# Reading a nanobody interface on a PepSY domain

The target was a PepSY domain-containing protein from Paenibacillus, and the sequence used may represent just one domain of it.

Target sequence: MSELRKEVTEEEVKQIALQHIAQNPSNTFNYHFMSINKSINRYPCWSVIFETRTFNGDLVDGPLVLGIDEYGEIIFIG

The binding site lay across a set of strands and their neighbouring loops, mixing hydrophobic and polar side chains. The binder was a nanobody of 113 residues.

Starting nanobody: QVQLQESGGGLVQPGGSLRLSCAASGTDISLSYLGWYRQAPGKERELVASITNDDIPRYAESVEGRFTISRDNVKNTLYLQMNSLKPEDTAMYYCRDFFEMSWGQGTQVTVSS

Residues are numbered sequentially along each chain, with no antibody scheme applied. All structures and changes in binding were computed predictions, and none was checked by measurement. Each candidate was built from the best design so far, called the baseline, and compared with it.

## CDR2 and the start of CDR3

The first candidate combined R58F and F98Y. In the binder, Arg58 of CDR2 had formed a salt bridge with target Glu51 and touched Leu59, though it lay near the like-charged Arg53, while Phe98 of CDR3 had rested on target Pro63 and Val65. The candidate ranked far lower. Phe58 lay against target Leu59, Val60 and Asp61, and Tyr98 kept the old contacts. The salt bridge was gone, as were hydrogen bonds from binder Tyr37 and Asn53. These polar losses may have been the cost, but neither substitution was tested alone.

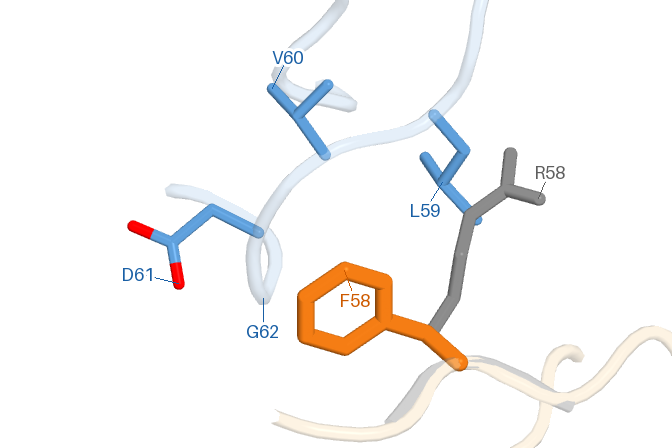
R58F near target Leu59, Val60 and Asp61, with the old binder laid onto the new pose; close-ups show the old side chain in gray, the new in orange and target residues in blue. Here and below, any dashes link polar atoms that lie close in one sampled model; the discussion ignores those that don't recur across predictions.

R96K changed a CDR3 arginine that only grazed target Pro63, Val65 and Gly78. Its predicted effect was strongly negative. Lys96 made no lasting contact with the target, and the contacts do little to explain so large a drop. Arginine's guanidinium group may have helped support the loop's shape.

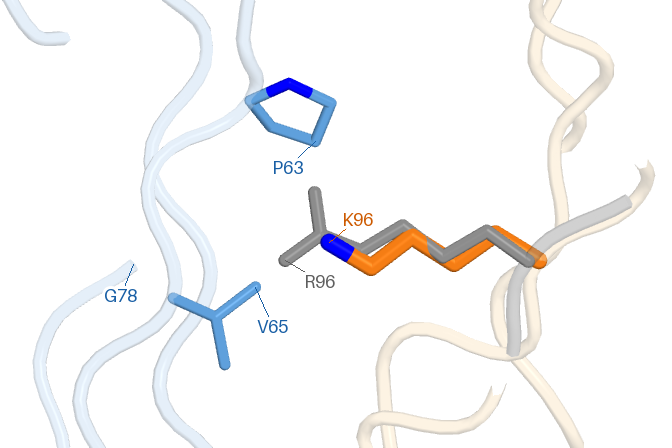
R96K beside target Pro63, Val65 and Gly78.

## CDR3 against the strands

M101W replaced a binder methionine lying against target Cys45, Val65, Gly67 and Phe76. This candidate ranked higher and became the baseline. Trp101 gave up Val65 but kept the rest, reached Ile75 and formed a hydrogen bond with Ser47. A glycine leaves room on a strand's surface, and the broad indole ring probably filled that room while offering its NH to the serine.

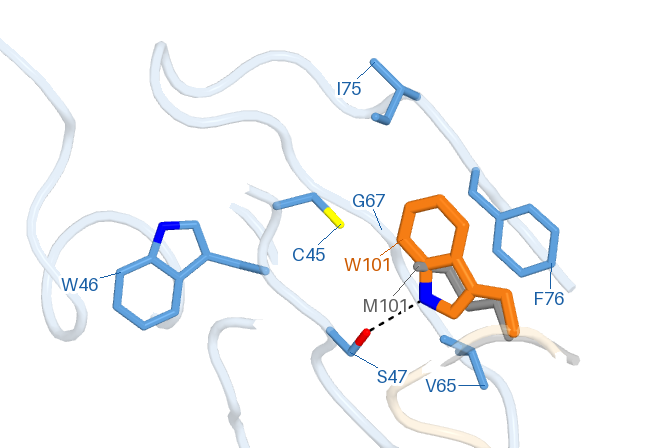
M101W among target Cys45, Ser47, Gly67, Ile75 and Phe76.

Next, W101R exchanged that ring, with its hydrophobic contacts and its bond to target Ser47, for a charged chain. By the model, the candidate was much less likely to bind. Arg101 still bonded to Ser47, added a bond to the Pro44 backbone and touched Val65 and Phe76, but it left Cys45, Gly67 and Ile75. Hydrogen bonding apparently could not replace the ring's fit to this largely nonpolar patch.

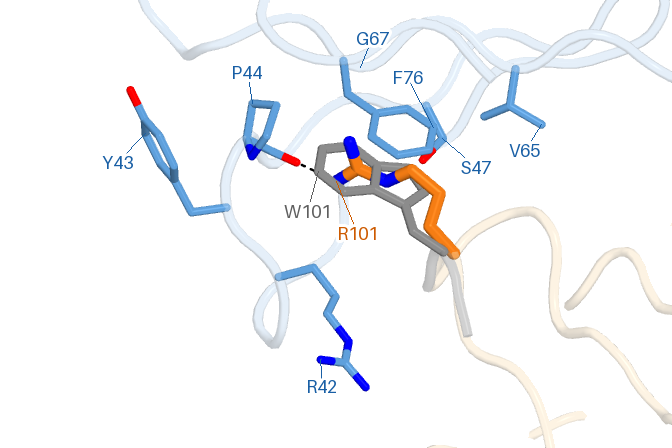
W101R with target Pro44, Ser47, Val65 and Phe76.

F98W and F99W enlarged adjacent binder rings. Phe98 had contacted target Pro63 and Val65, while Phe99 had covered Ser35, Asn37 and Ile49 and bonded through its backbone to Ser47. The pair ranked far below the baseline. The model could not place this binder reliably, so no new contacts could be read. Crowding was a plausible cause, at either position or both.

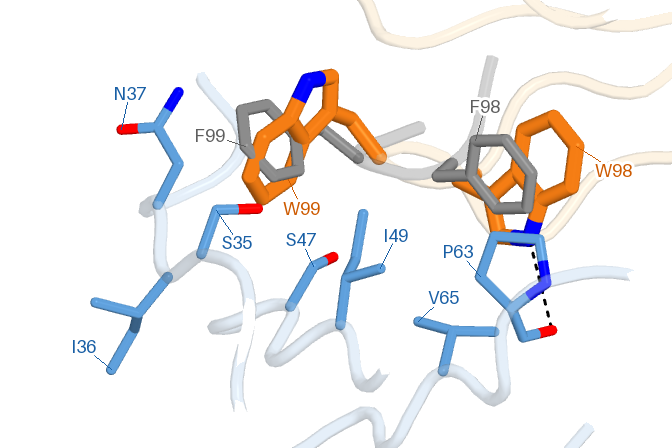
F98W and F99W near target Ser35, Asn37, Ile49, Pro63 and Val65.

## Around target Ser35 and Glu51

N53F and F99L changed the binder's Asn53, which had hydrogen-bonded to target Ser35, and Phe99, which had lain over Ser35, Asn37 and Ile49. The predicted effect was large and negative. Again no dependable pose emerged. Both substitutions altered partners of the same serine, but their shares in the result could not be separated.

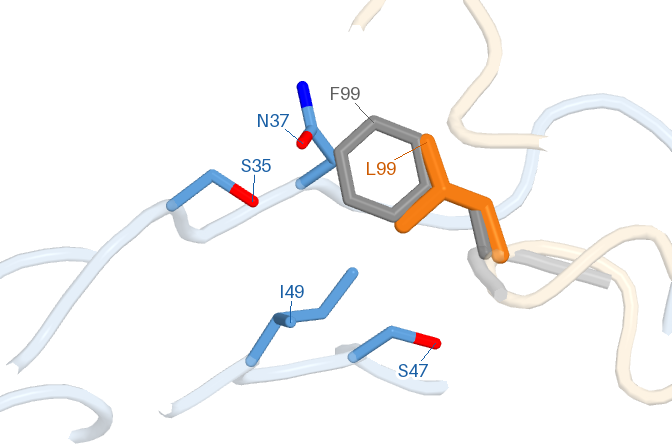
F99L with target Ser35, Asn37, Ser47 and Ile49.

R58S and Y59F came together in CDR2, where Arg58 had paired with target Glu51 near Arg53, and Tyr59 had only brushed target Leu59. The candidate ranked lower. Ser58 made just glancing contact, Phe59 stayed peripheral, and binder Glu44 now lay near the like-charged target Asp61. As with Phe58, the salt bridge had disappeared, which suggested it was useful without proving it.

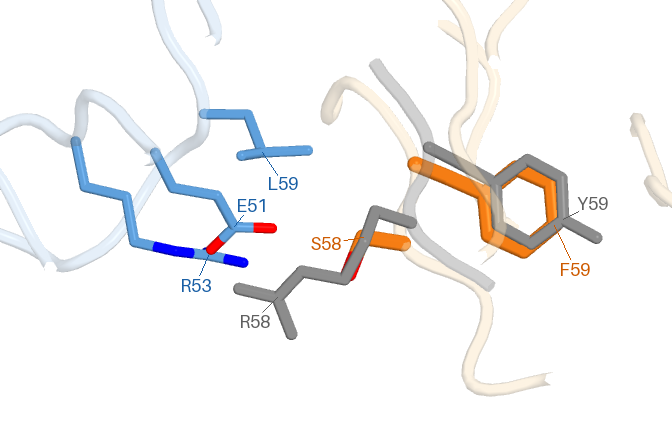
R58S and Y59F beside target Glu51, Arg53 and Leu59.

## CDR1 and CDR3 across the site

T27Y and F98L altered separate loops. Binder Thr27 in CDR1 had hydrogen-bonded to target Asn41, and Phe98 had sat on Pro63 and Val65. By the model, this candidate was more likely to bind, and it became the baseline, carrying Trp101 along. Tyr27 leaned on Asn41 in place of the bond, and Leu98 added Ile49 to its position's contacts. In the framework, Tyr37 settled against target Gly62, and Leu47 against Leu59 and Asp61. A smaller, branched side chain at 98 may have let the surfaces close, though the credit belonged to the pair.

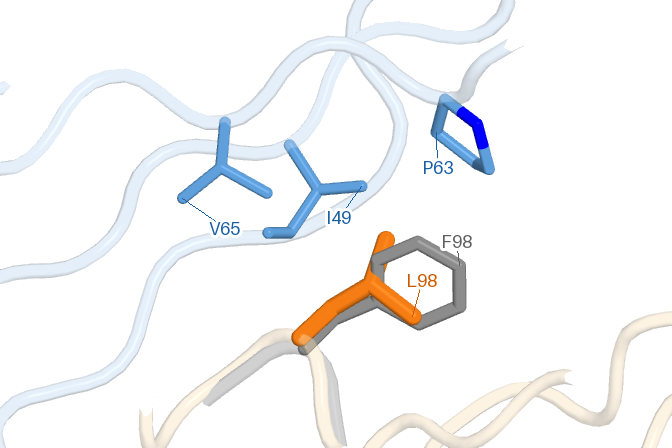
F98L among target Ile49, Pro63 and Val65.

Y27M and F99L then replaced the binder's tyrosine on target Asn41 and its phenylalanine on Ser35, Asn37 and Ile49. The result ranked much lower. Met27 hardly reached Asn41. Leu99 kept Asn37, Ile49 and the backbone bond to Ser47 but lost Ser35. Binder Tyr33 and Asn53 also lost that serine, suggesting that this edge of the interface had loosened.

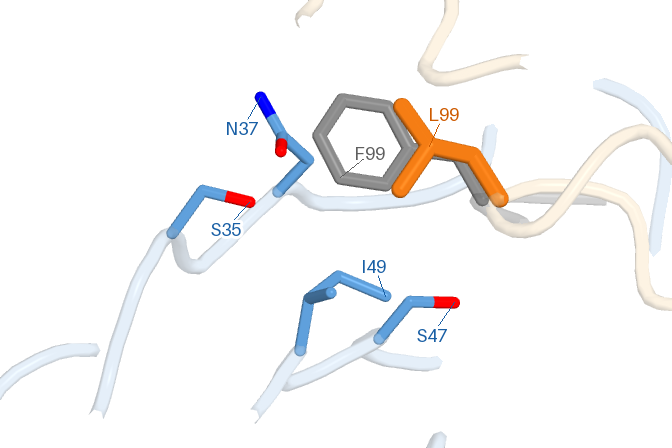
F99L facing target Ser35, Asn37 and Ile49.

W101A removed the binder ring that had spanned target Cys45, Gly67, Ile75 and Phe76 and bonded to Ser47. The model judged binding far less likely. Ala101 retained only a faint touch on Phe76, and binder Tyr37 lost its hold on target Gly62. A methyl group presumably left the hydrophobic patch uncovered.

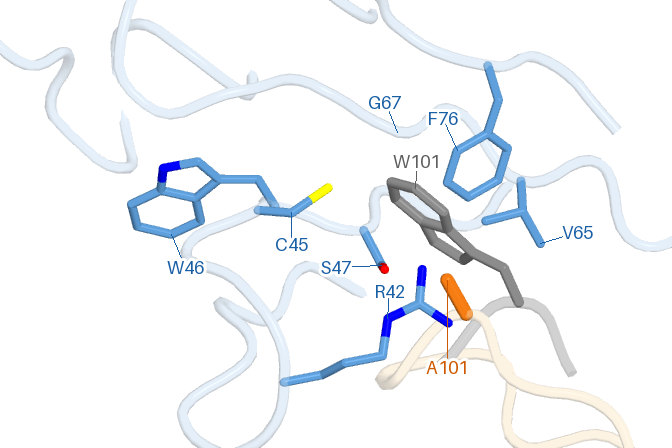
W101A near target Cys45, Ser47, Gly67 and Phe76.

Y33K changed a CDR1 tyrosine nestled against target Met34, Ser35, Ile49 and Pro63. Here the predicted effect was sharply negative. The pose was too uncertain to interpret. A flexible, charged lysine was probably a poor substitute for a flat ring on this mostly nonpolar surface, even with target Glu51 nearby.

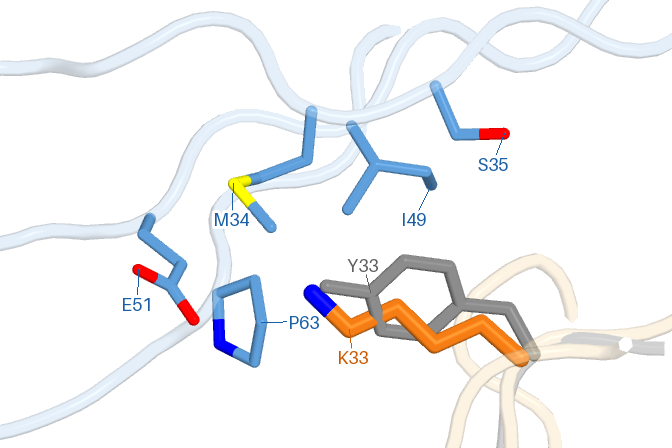
Y33K, laid onto the earlier design's pose, near target Met34, Ser35, Ile49, Glu51 and Pro63.

## CDR3 from target Asn41 to Phe76

E100D shortened a binder side chain that had hydrogen-bonded to target Ser39 and Asn41, while its backbone bonded to Arg42. The candidate fell far down the ranking. Asp100 kept only the backbone bond. Since the charge was unchanged, reach was the likely issue: with one methylene fewer, the carboxylate no longer met its partners.

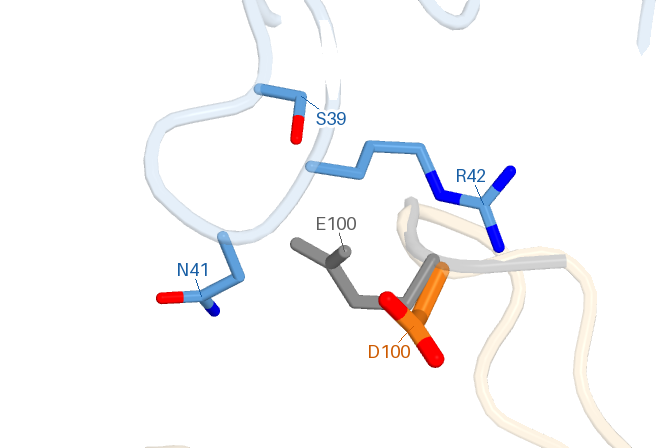
E100D with target Ser39, Asn41 and Arg42.

F99L was then made alone, replacing the binder ring over target Ser35, Asn37 and Ile49. It ranked far lower. Leu99 again lost Ser35, Tyr33 came away from target Met34 and Ser35, and Asn53 lost its hydrogen bond. This substitution was thus enough to reproduce the losses around Ser35 seen alongside Y27M. The phenyl ring seemed to help seat the neighbouring loops as well as making its own contacts.

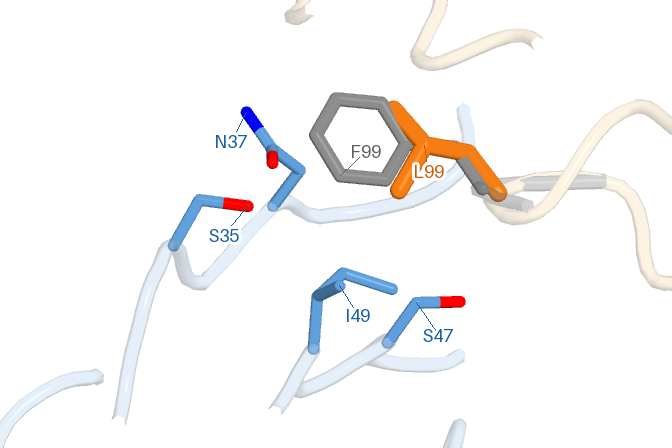
F99L alone, against target Ser35, Asn37, Ser47 and Ile49.

L98S put a small polar residue where binder Leu98 had met target Ile49, Pro63 and Val65. Binding became much less likely, by the model. Ser98 only skimmed those residues and Ser47. Although a step down from phenylalanine to leucine had been accommodated, the position evidently still needed hydrophobic bulk.

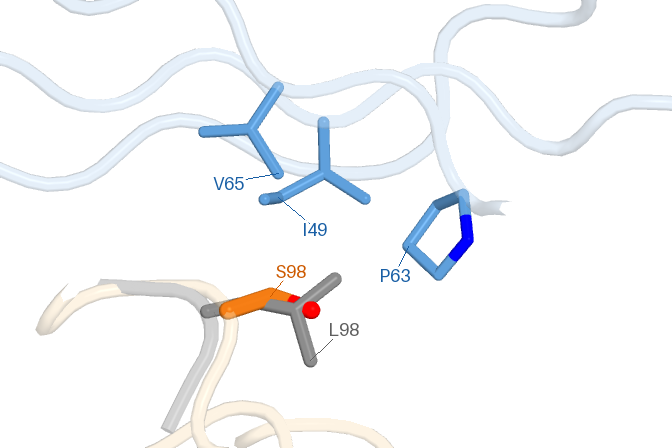
L98S beside target Ile49, Pro63 and Val65.

W101S placed a hydroxyl where the binder's indole had covered target Cys45, Gly67, Ile75 and Phe76 and bonded to Ser47. The predicted effect was heavily negative. Like alanine, Ser101 scarcely reached Phe76, and it made no bond to Ser47. Binder Tyr27 also slipped off target Asn41. The serine was probably too short to fill either of tryptophan's roles.

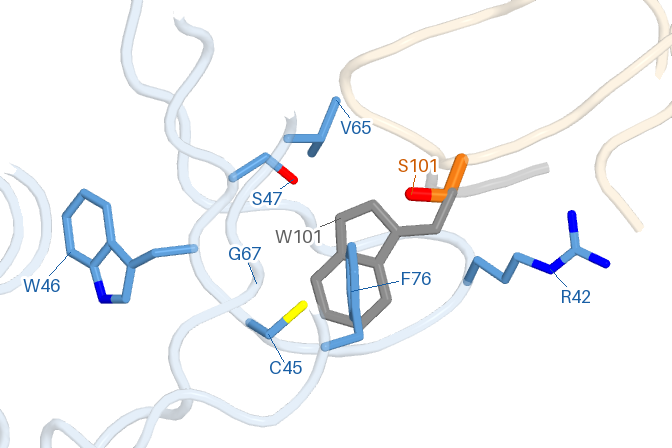
W101S near target Cys45, Ser47, Gly67 and Phe76.

W101R returned, now on the baseline with Tyr27 and Leu98, and displaced the same ring from target Cys45, Gly67, Ile75, Phe76 and Ser47. It ranked far lower. This time the model found no trustworthy placement. Arginine's poor showing in both backgrounds suggested that length without a broad nonpolar face was insufficient.

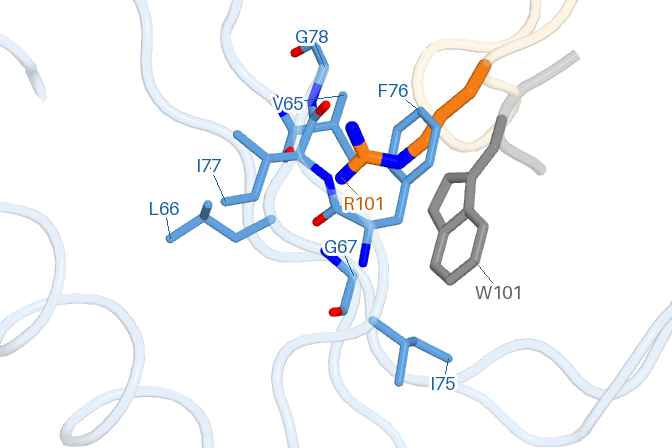
W101R, laid onto the earlier design's pose, near target Val65, Gly67, Ile75 and Phe76.

## What the target wants

The best design carried T27Y, F98L and M101W. It ranked far higher than the starting nanobody, and its interface was predicted with confidence.

Final nanobody: QVQLQESGGGLVQPGGSLRLSCAASGYDISLSYLGWYRQAPGKERELVASITNDDIPRYAESVEGRFTISRDNVKNTLYLQMNSLKPEDTAMYYCRDLFEWSWGQGTQVTVSS

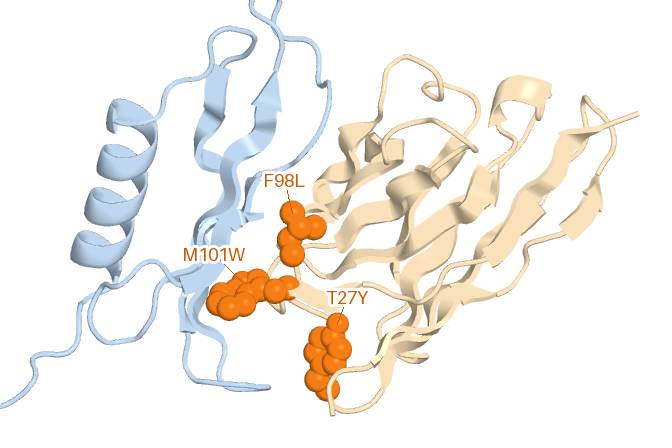
The final complex, with the target in pale blue, the binder in pale orange and side chains that differ from the start as orange spheres.

The predictions favored an interface carried by CDR3, with a distinct need at each binder position. Position 101 preferred tryptophan, covering target Cys45, Gly67, Ile75 and Phe76 and bonding to Ser47. Position 100 needed glutamate's reach to Ser39 and Asn41, position 99 a phenyl ring over Ser35, Asn37 and Ile49, and position 98 a hydrophobic side chain such as leucine on Ile49, Pro63 and Val65.

Outside that stretch, the model favored keeping binder Tyr33 on target Met34 and Ile49, and arginine at 96. Binder Tyr27 on target Asn41, Asn53 on Ser35 and Arg58 on Glu51 also belonged to the favored design, but they were only ever changed in pairs. The changes to avoid, by these predictions, were small or charged residues on the hydrophobic patches, tryptophans at both 98 and 99, and the seemingly conservative swaps R96K, F99L and E100D.